Mutating a nanobody against a DUF1801 protein

The target, a DUF1801 domain-containing protein from a Saprospiraceae bacterium: MQHSNFKSVSEFLDYLPEGELAIVNALREIVLESIPDVTERLSYNVPYYYRHRRICFIWPSSIPWGKVEMNGVLLGICEGDLLREDHYFSLADRKKVAARTFFSTSDIDEDLIRYYLVEAVKIDNTFSPIKRKYDT

The starting nanobody: QVQLQESGGGLVQAGGSLRLSCAASGSTDPLDAMGWYRQAPGKQRELVAHSLFDLFTNYADSVKGRFTISRDNAKNTVYLQMNSLKPEDTAVYYCNAIDDRYADPVPNYWGQGTQVTVSS

A model of the two together, with the target as the first chain:
């Protein structure tokens, strides 16, 4: 289905409806503040966040392929099956990605998100520093 | 590097079924983004089905309800169950994988393809 059509995160942000943009900006700020030495990059037309490996991504409902509930923005933690206390994020029927969908900025519990992102960084510390795949 | 090998193609009558397999080798971890494209003679390659993690699956409208993508991460293998086949499904089917575990590079791998021919 999807090839990336956006050339930059700015272009991705410019595409979004006002409500989704507000939620994405709020989540994005938390992610960038919480993950040291983070790299932000578009994959599947949405921002993914990397340190040693990919840690999380933000998927607004306006971007196809994500099957995110209408008007919602999903924050997904890629190694979510390794998180110990998955009360705020849910695996649901997923086996790996722990996720939560937000429908307004008031839905965002900043302190809880920071807690889970710190846990995700601890998991990321167990991986080798960033390497190109063919170098390993 | 990652190598993708398709199998399971062949000749089948309309209304029949086939199951395609694609095994990935050369990677220590399962690849999270894998799927199937097809190309009929003289046409552009088109998406058939794609799976991203255990999070999302997506199908072309022309195959919804007839084709099912599935994965066996232990074998690093993706499958395409094709039911109620039509002559219009005749094509070379290509396995695709994307390794997005790292920010750079993000390799995009293709198999050599397997022919599916549906006779009326």
């Amino acid at each position: 289905m999807q090839h990336s059509n956006f050339k930059s995160v700015s272009e991705f942000l410019d595409y979004l409806p006002e409500g989704e943009l507000a939620i994405v900006n709020a989540l994005r700020e938390i992610v960038l503040e919480s993950i040291p030495d983070v790299t932000e990059r578009l994959s599947y037309n949405v921002p993914y966040y990397y340190r040693h490996r990919r840690i999380c991504f933000i998927w607004p409902s306006s971007i196809p392929w994500g099957k995110v509930e209408m008007n919602g923005v999903l924050l997904g933690i890629c190694e979510g099956d390794l998180l110990r206390e998955d009360h705020y994020f849910s695996l649901a029927d997923r086996k790996k990605v722990a996720a939560r969908t937000f429908f307004s900025t008031s839905d965002i519990d900043e302190d809880l998100i920071r807690y889970y992102l710190v846990e995700a960084v601890k998991i990321d510390n167990t991986f080798s520093p960033i390497k190109r795949k063919y170098d390993t | 590097q990652v190598q993708l090998q398709e199998s399971g193609g062949g000749l089948v009558q309309a209304g029949g079924s086939l199951r395609l397999s694609c095994a990935a080798s050369g990677s220590t971890d399962p690849l999270d983004a894998m799927g199937w494209y097809r190309q009929a003679p003289g046409k552009q390659r088109e998406l058939v089905a794609h799976s991203l993690f255990d999070l999302f699956t997506n199908y072309a409208d022309s195959v919804k309800g007839r084709f099912t993508i599935s994965r066996d991460n232990a074998k690093n293998t993706v499958y395409l169950q094709m039911n109620s086949l039509k002559p219009e499904d005749t094509a070379v089917y290509y396995c695709n994988a994307i390794d997005d575990r790292y920010a750079d590079p993000v390799p995009n791998y293709w198999g050599q393809g397997t022919q599916v021919t549906v006779s009326s």

The site combines aromatic target residues, including Tyr44, Tyr48, Phe57, Trp59 and Trp65, with basic ones such as Arg53, Arg54 and Lys96. The binder meets it with all three CDR loops. Numbering is sequential along each chain and follows no antibody scheme. Every structure and binding verdict here comes from computation, and nothing is measured.

If you try p.Asp54Gln/p.Phe56Trp in the binder, what prediction would you anticipate?

Result: A decline. In CDR2, Gln54 still touches target Lys95 but lacks the aspartate's hydrogen bonds to the backbone of Lys95 and Lys96. Trp56 keeps target Trp59 while trading Trp65 and Gly66 for Phe57 and Lys67. Either mutation could be responsible, and the starting design stays.

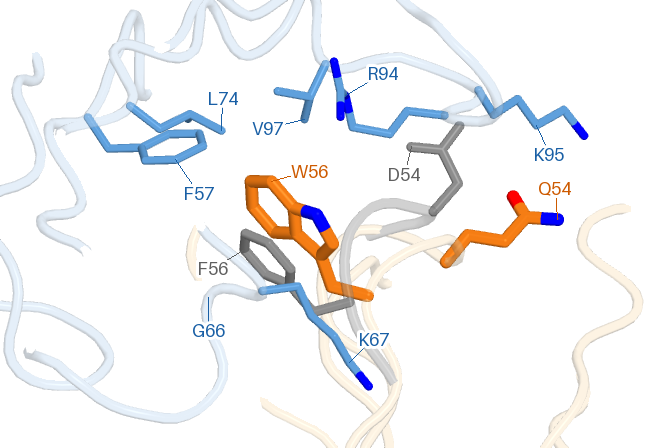
Mutations p.Asp54Gln/p.Phe56Trp near target Phe57, Lys67 and Lys95, with old side chains gray, new ones orange and target residues blue. These views use one predicted model apiece and draw its polar contacts as dashes; a bond that most other predictions lack is treated as absent in the text.

What is the net predicted effect of p.Leu52Thr/p.Tyr109Met?

Result: A large loss, with no reliable binding pose. Binder Leu52 lies against target Tyr44 and Trp59, which a small, polar threonine probably covers poorly. Tyr109 in CDR3 has no lasting target contact, though its replacement could matter indirectly.

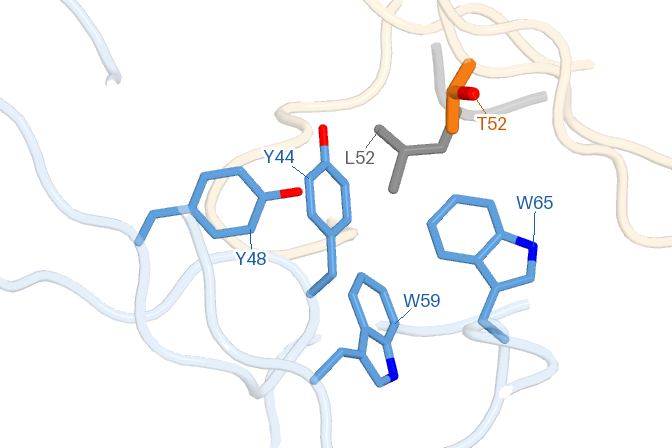
Mutation p.Leu52Thr, laid onto the earlier pose, near target Tyr44 and Trp59.

Assume p.His50Arg/p.Asp99Asn/p.Arg101Tyr is introduced. Is binding predicted to drop?

Result: Yes, steeply, and the model cannot place the binder with confidence. The original His50 rests on target Trp65, Asp99 only grazes target Lys133, and Arg101 lies along target Arg53 while pairing backbones with Arg54. Adding positive charge and removing an acid in these places may suit the basic site badly.

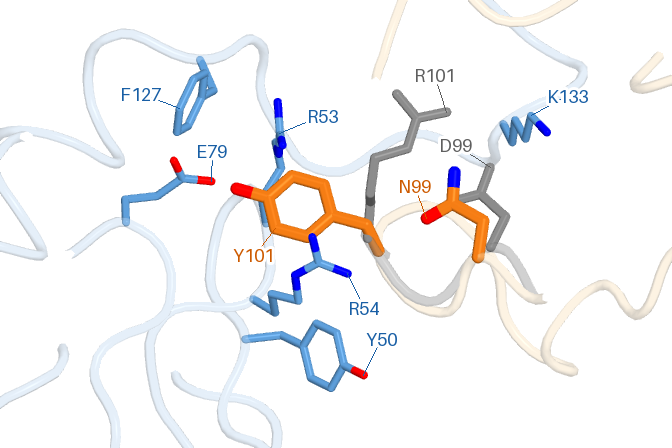
Mutations p.Asp99Asn/p.Arg101Tyr, laid onto the earlier pose, near target Arg53, Arg54 and Lys133.

Does p.Asp54Leu/p.Thr57Asn improve predicted recognition of the target?

Result: No, it worsens. Leu54 touches target Lys96 and Val97, but its side chain cannot hydrogen-bond to their loop, and Asn57 gives up the threonine's bond to target Lys67. The binder shifts, pulling its Leu52 off target Trp59 and its Phe53 off target Tyr48.

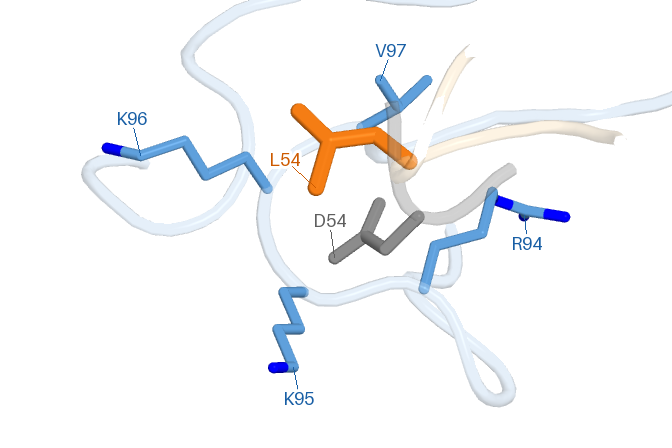
Mutation p.Asp54Leu near target Lys95, Lys96 and Val97.

What would you expect the model to say about p.Leu52Ile/p.Pro105Asp?

Result: Essentially no change, so the starting design remains. Ile52 keeps target Tyr44 but loses Trp59. In CDR3, Asp105 preserves the proline's packing and adds a salt bridge and a backbone hydrogen bond to target Arg132. The gain and loss may cancel.

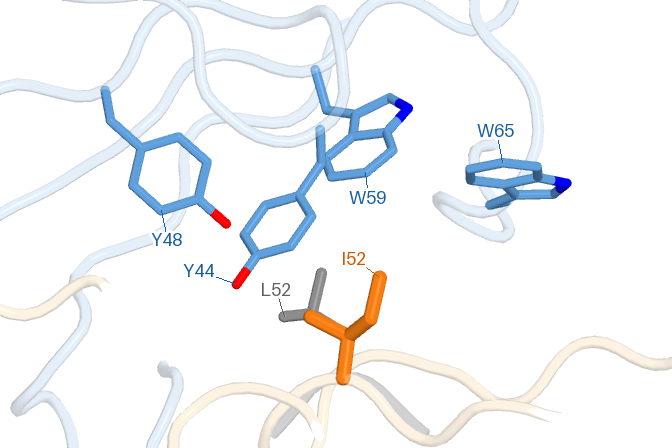
Mutation p.Leu52Ile near target Tyr44 and Trp59.

On balance, what does p.Phe56Ile/p.Tyr102Gly do to modelled binding?

Result: It brings a heavy loss, and no dependable pose emerges. The binder gives up the Phe56 ring, which sits against target Trp59 and Trp65, and the Tyr102 ring, which sits against target Arg53. Flat rings suit both indole and guanidinium surfaces, so either removal could be costly.

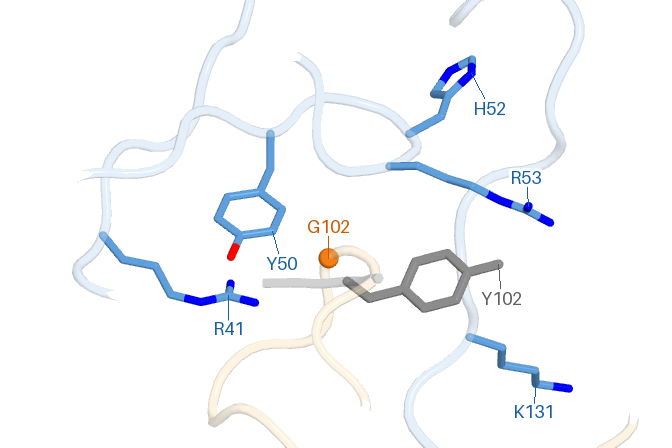
Mutation p.Tyr102Gly near target Tyr50, His52 and Arg53.

Suppose the binder carries p.Asp54Ile/p.Tyr102Arg. Does predicted binding fall?

Result: Yes, sharply, leaving the pose uncertain. Isoleucine cannot make the hydrogen bonds of binder Asp54, and Arg102 puts a positive charge where tyrosine meets target Arg53, which plausibly causes repulsion.

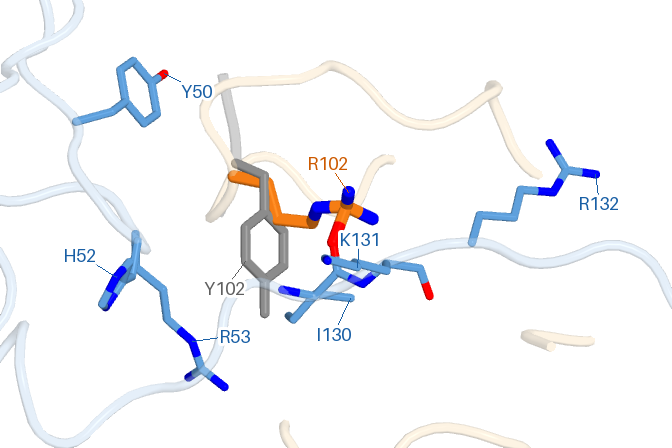
Mutation p.Tyr102Arg near target Arg53, Lys131 and Arg132.

Is the target predicted to be recognized better with p.Asp54Glu/p.Arg101Tyr?

Result: No, far worse, and no convincing complex forms. Glu54 retains the negative charge, but its extra length may misplace it against the backbone of target Lys95 and Lys96. The tyrosine replacing binder Arg101 beside target Arg53 could equally be the cause.

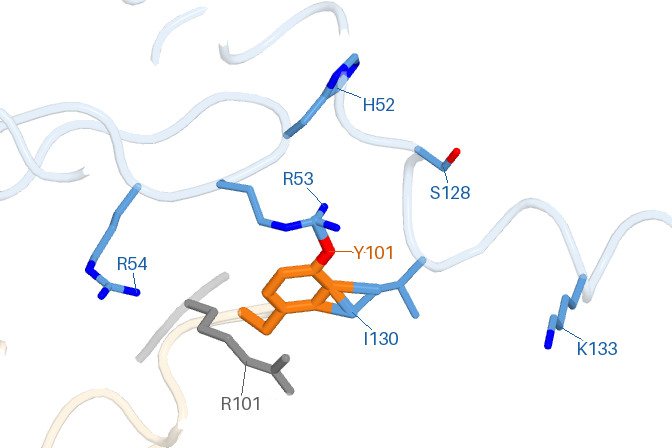
Mutation p.Arg101Tyr near target His52, Arg53 and Arg54.

If you try p.Ile98Glu/p.Arg101Trp, what computed outcome do you anticipate?

Result: A steep decline, without a trustworthy pose. Both mutations lie in CDR3. Glu98 places a charge where isoleucine brushes target Tyr44, and Trp101 brings a bulky ring to the stretch that pairs with the backbone of target Arg54. Their effects cannot be separated.

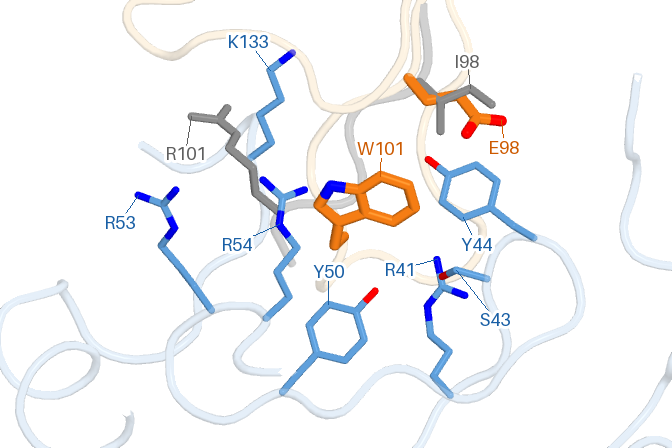
Mutations p.Ile98Glu/p.Arg101Trp, laid onto the earlier pose, near target Tyr44, Arg53 and Arg54.

What net effect is predicted for p.Phe56Val/p.Asp100Gln?

Result: A large loss, and the binder finds no settled position. Valine offers target Trp59 and Trp65 much less surface than phenylalanine. Binder Asp100 hydrogen-bonds to target Tyr44 and forms a salt bridge with Arg54, which neutral glutamine cannot reproduce.

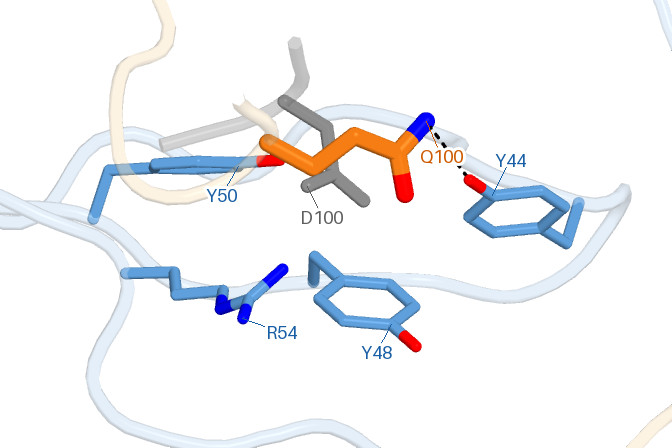
Mutation p.Asp100Gln near target Tyr44, Tyr50 and Arg54.

Assume p.Ala103Pro/p.Pro105Tyr is introduced. Is binding predicted to drop?

Result: No, it is predicted to rise, and this mutant becomes the best design so far. Pro103 keeps the alanine's backbone bond to target Arg41 and its contact with Tyr50, and adds Thr39. Tyr105 leaves target Arg132 and Tyr134 and merely skims Lys133. Binder Asp100 swaps its bonds to target Tyr44 and Arg54 for Arg41, Ser43 and Tyr50. Moving the proline may shape CDR3 more favorably.

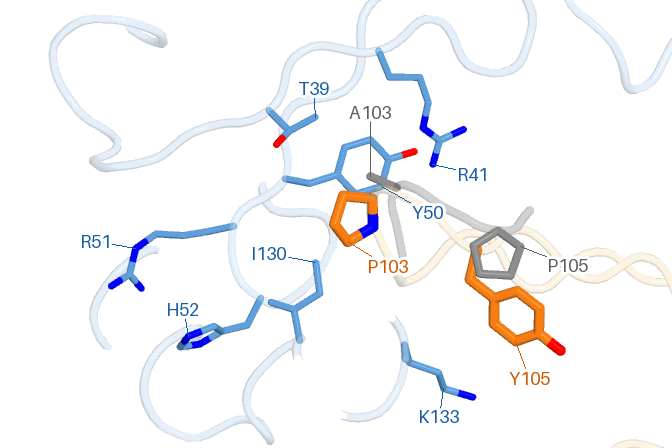
Mutations p.Ala103Pro/p.Pro105Tyr near target Thr39, Arg41, Tyr50 and Lys133.

Does adding p.Ala33Pro/p.Leu52Ile to that design improve predicted recognition?

Result: No, it worsens greatly. Pro33 in CDR1 touches target Tyr44 just as alanine does, Ile52 again loses target Trp59, and binder Asp32 comes off target Arg54. These small changes hardly explain such a fall. Ile52 is tolerated in an earlier mutant, so suspicion leans toward proline constraining the loop.

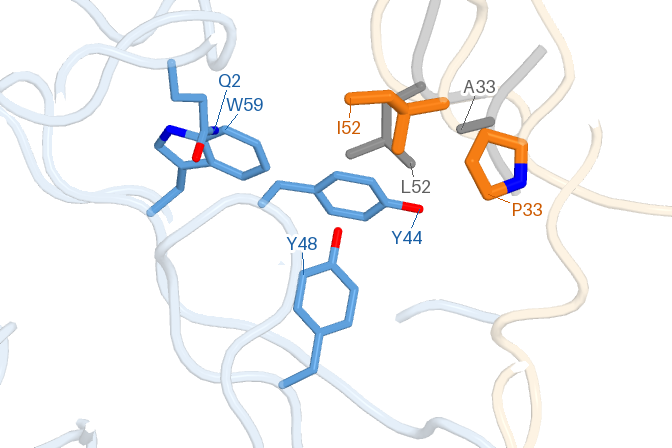
Mutations p.Ala33Pro/p.Leu52Ile near target Tyr44, Tyr48 and Trp59.

What prediction would you expect for p.Pro30Asp/p.Phe53Arg?

Result: A decline. Binder Phe53 lies against target Arg54 and Val97, whereas its arginine replacement loses that packing and sits near the like charge of target Lys96. Asp30 in CDR1 finds no stable partner where proline makes light contact, and binder Asp29 loses its salt bridge to target Arg53.

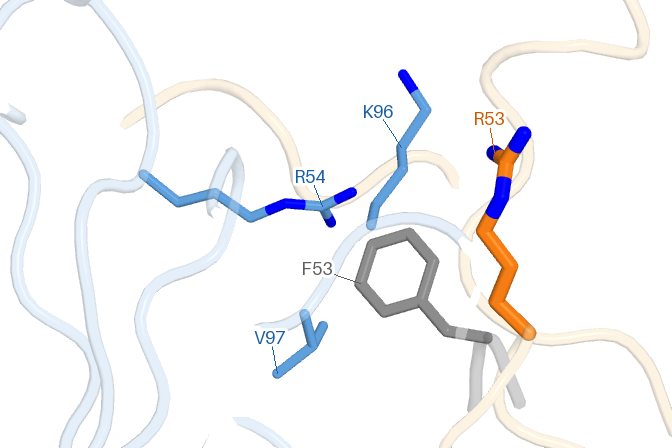
Mutation p.Phe53Arg near target Arg54, Lys96 and Val97.

What is the net modelled effect of giving the best design so far p.Phe56Val/p.Arg101Phe?

Result: A loss. Val56 touches target Trp65 and Lys67 but no longer Trp59. Phe101 keeps the backbone bond to target Arg54 and removes a like-charge pairing with Arg53, yet it also stops packing there. The bridge from binder Asp29 to that arginine disappears too, so lost contacts may outweigh any relief from repulsion.

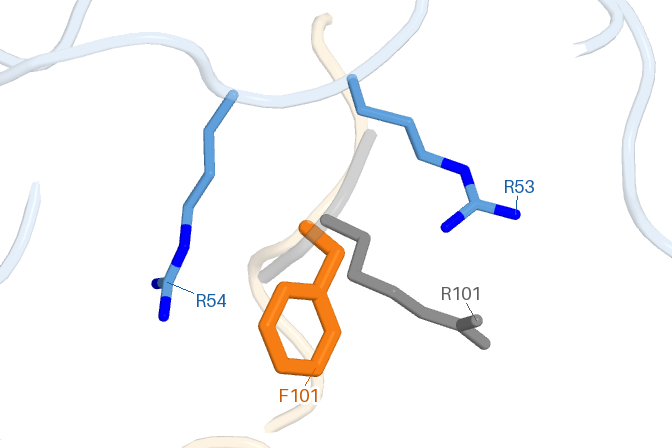
Mutation p.Arg101Phe near target Arg53 and Arg54.

Suppose p.Asn58Asp/p.Asp100Gly is introduced. Does predicted binding fall?

Result: No, it rises, and both mutations are carried forward. In CDR2, Asp58 moves from the asparagine's contact with target Trp65 to Gly66 and Lys67, hydrogen-bonding to the lysine's backbone. Gly100 surrenders the bonds to target Arg41, Ser43 and Tyr50, while binder Ala33 and His50 gain contacts with target Trp65. Glycine may let the binder settle closer, something the earlier glutamine would not offer, but neither mutation is tested alone.

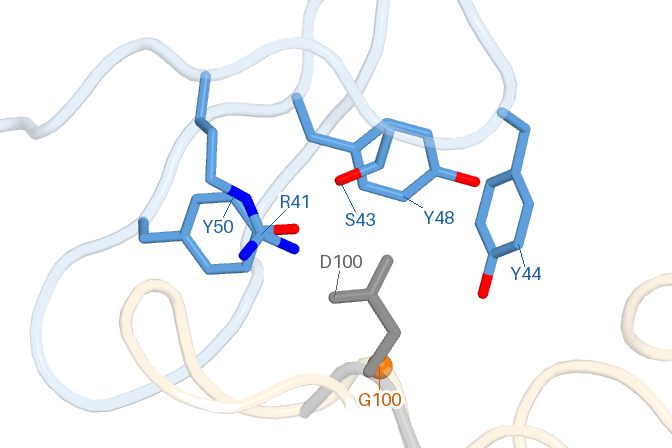
Mutation p.Asp100Gly near target Arg41, Ser43 and Tyr50.

Does p.Leu52Phe/p.Phe56Trp/p.Ile98Lys improve predicted recognition further?

Result: Yes, recognition improves, and the mutations are kept. Phe52 retains the leucine's contacts with target Tyr44, Trp59 and Trp65 and extends to Tyr48 and Phe57. Trp56 meets the same target residues that phenylalanine now does: Trp59, Trp65, Val68, Met70 and Leu74. Lys98, like isoleucine, rests on target Tyr44. Fuller packing at position 52 is a plausible contributor, while Trp56, present in an earlier weaker mutant, seems to depend on its context.

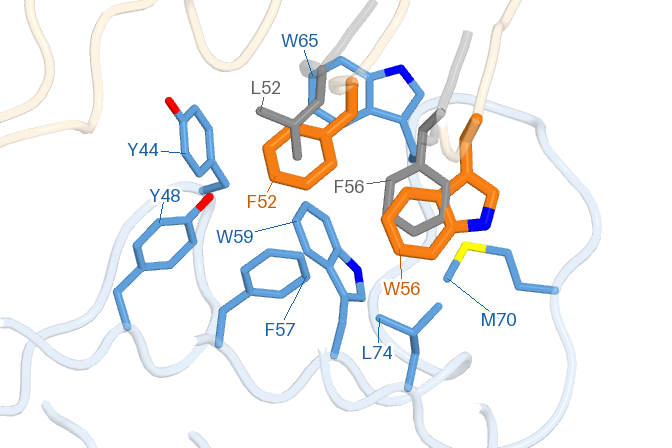
Mutations p.Leu52Phe/p.Phe56Trp near target Tyr44, Tyr48, Phe57, Trp59 and Trp65.

The best design overall, predicted to bind far better than the start and with a confidently modelled interface, combines p.Leu52Phe/p.Phe56Trp/p.Asn58Asp/p.Ile98Lys/p.Asp100Gly/p.Ala103Pro/p.Pro105Tyr: QVQLQESGGGLVQAGGSLRLSCAASGSTDPLDAMGWYRQAPGKQRELVAHSFFDLWTDYADSVKGRFTISRDNAKNTVYLQMNSLKPEDTAVYYCNAKDGRYPDYVPNYWGQGTQVTVSS

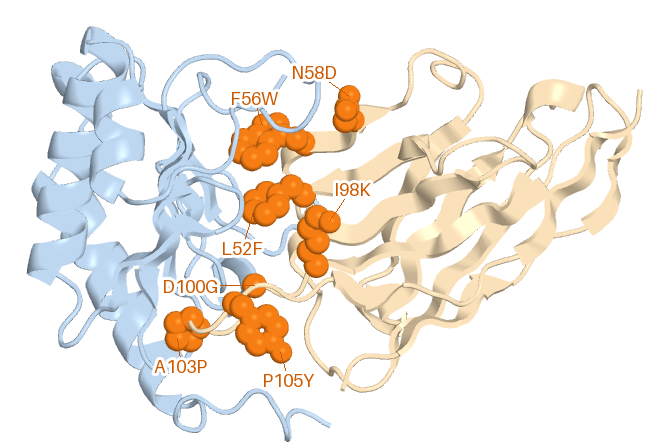
The final complex, with the target pale blue, the binder pale orange and side chains that differ from the start as orange spheres.

The predictions favor an aromatic CDR2 on this target. Binder Phe52 and Trp56 cover the hydrophobic surface around target Tyr44, Trp59 and Trp65, and binder Phe53 lies against target Arg54 and Val97. Short acids suit the edges: binder Asp54 and Asp58 bond to the backbone at target Lys96 and Lys67, while binder Asp29 and Asp32 pair with target Arg53 and Arg54.

In CDR3, the predictions favor Gly100 and Pro103, whose backbones bond to target Tyr44, Tyr50 and Arg41, along with keeping binder Arg101 and Tyr102. Binder Asp99 and Asp104 complement target Arg132.

They disfavor mutants that replace binder Asp54, put small branched residues at 56, put rings at 101, or bring arginine to 53 or 102 beside the target's own positive charges. Because every mutant combines changes, each of these preferences remains an inference.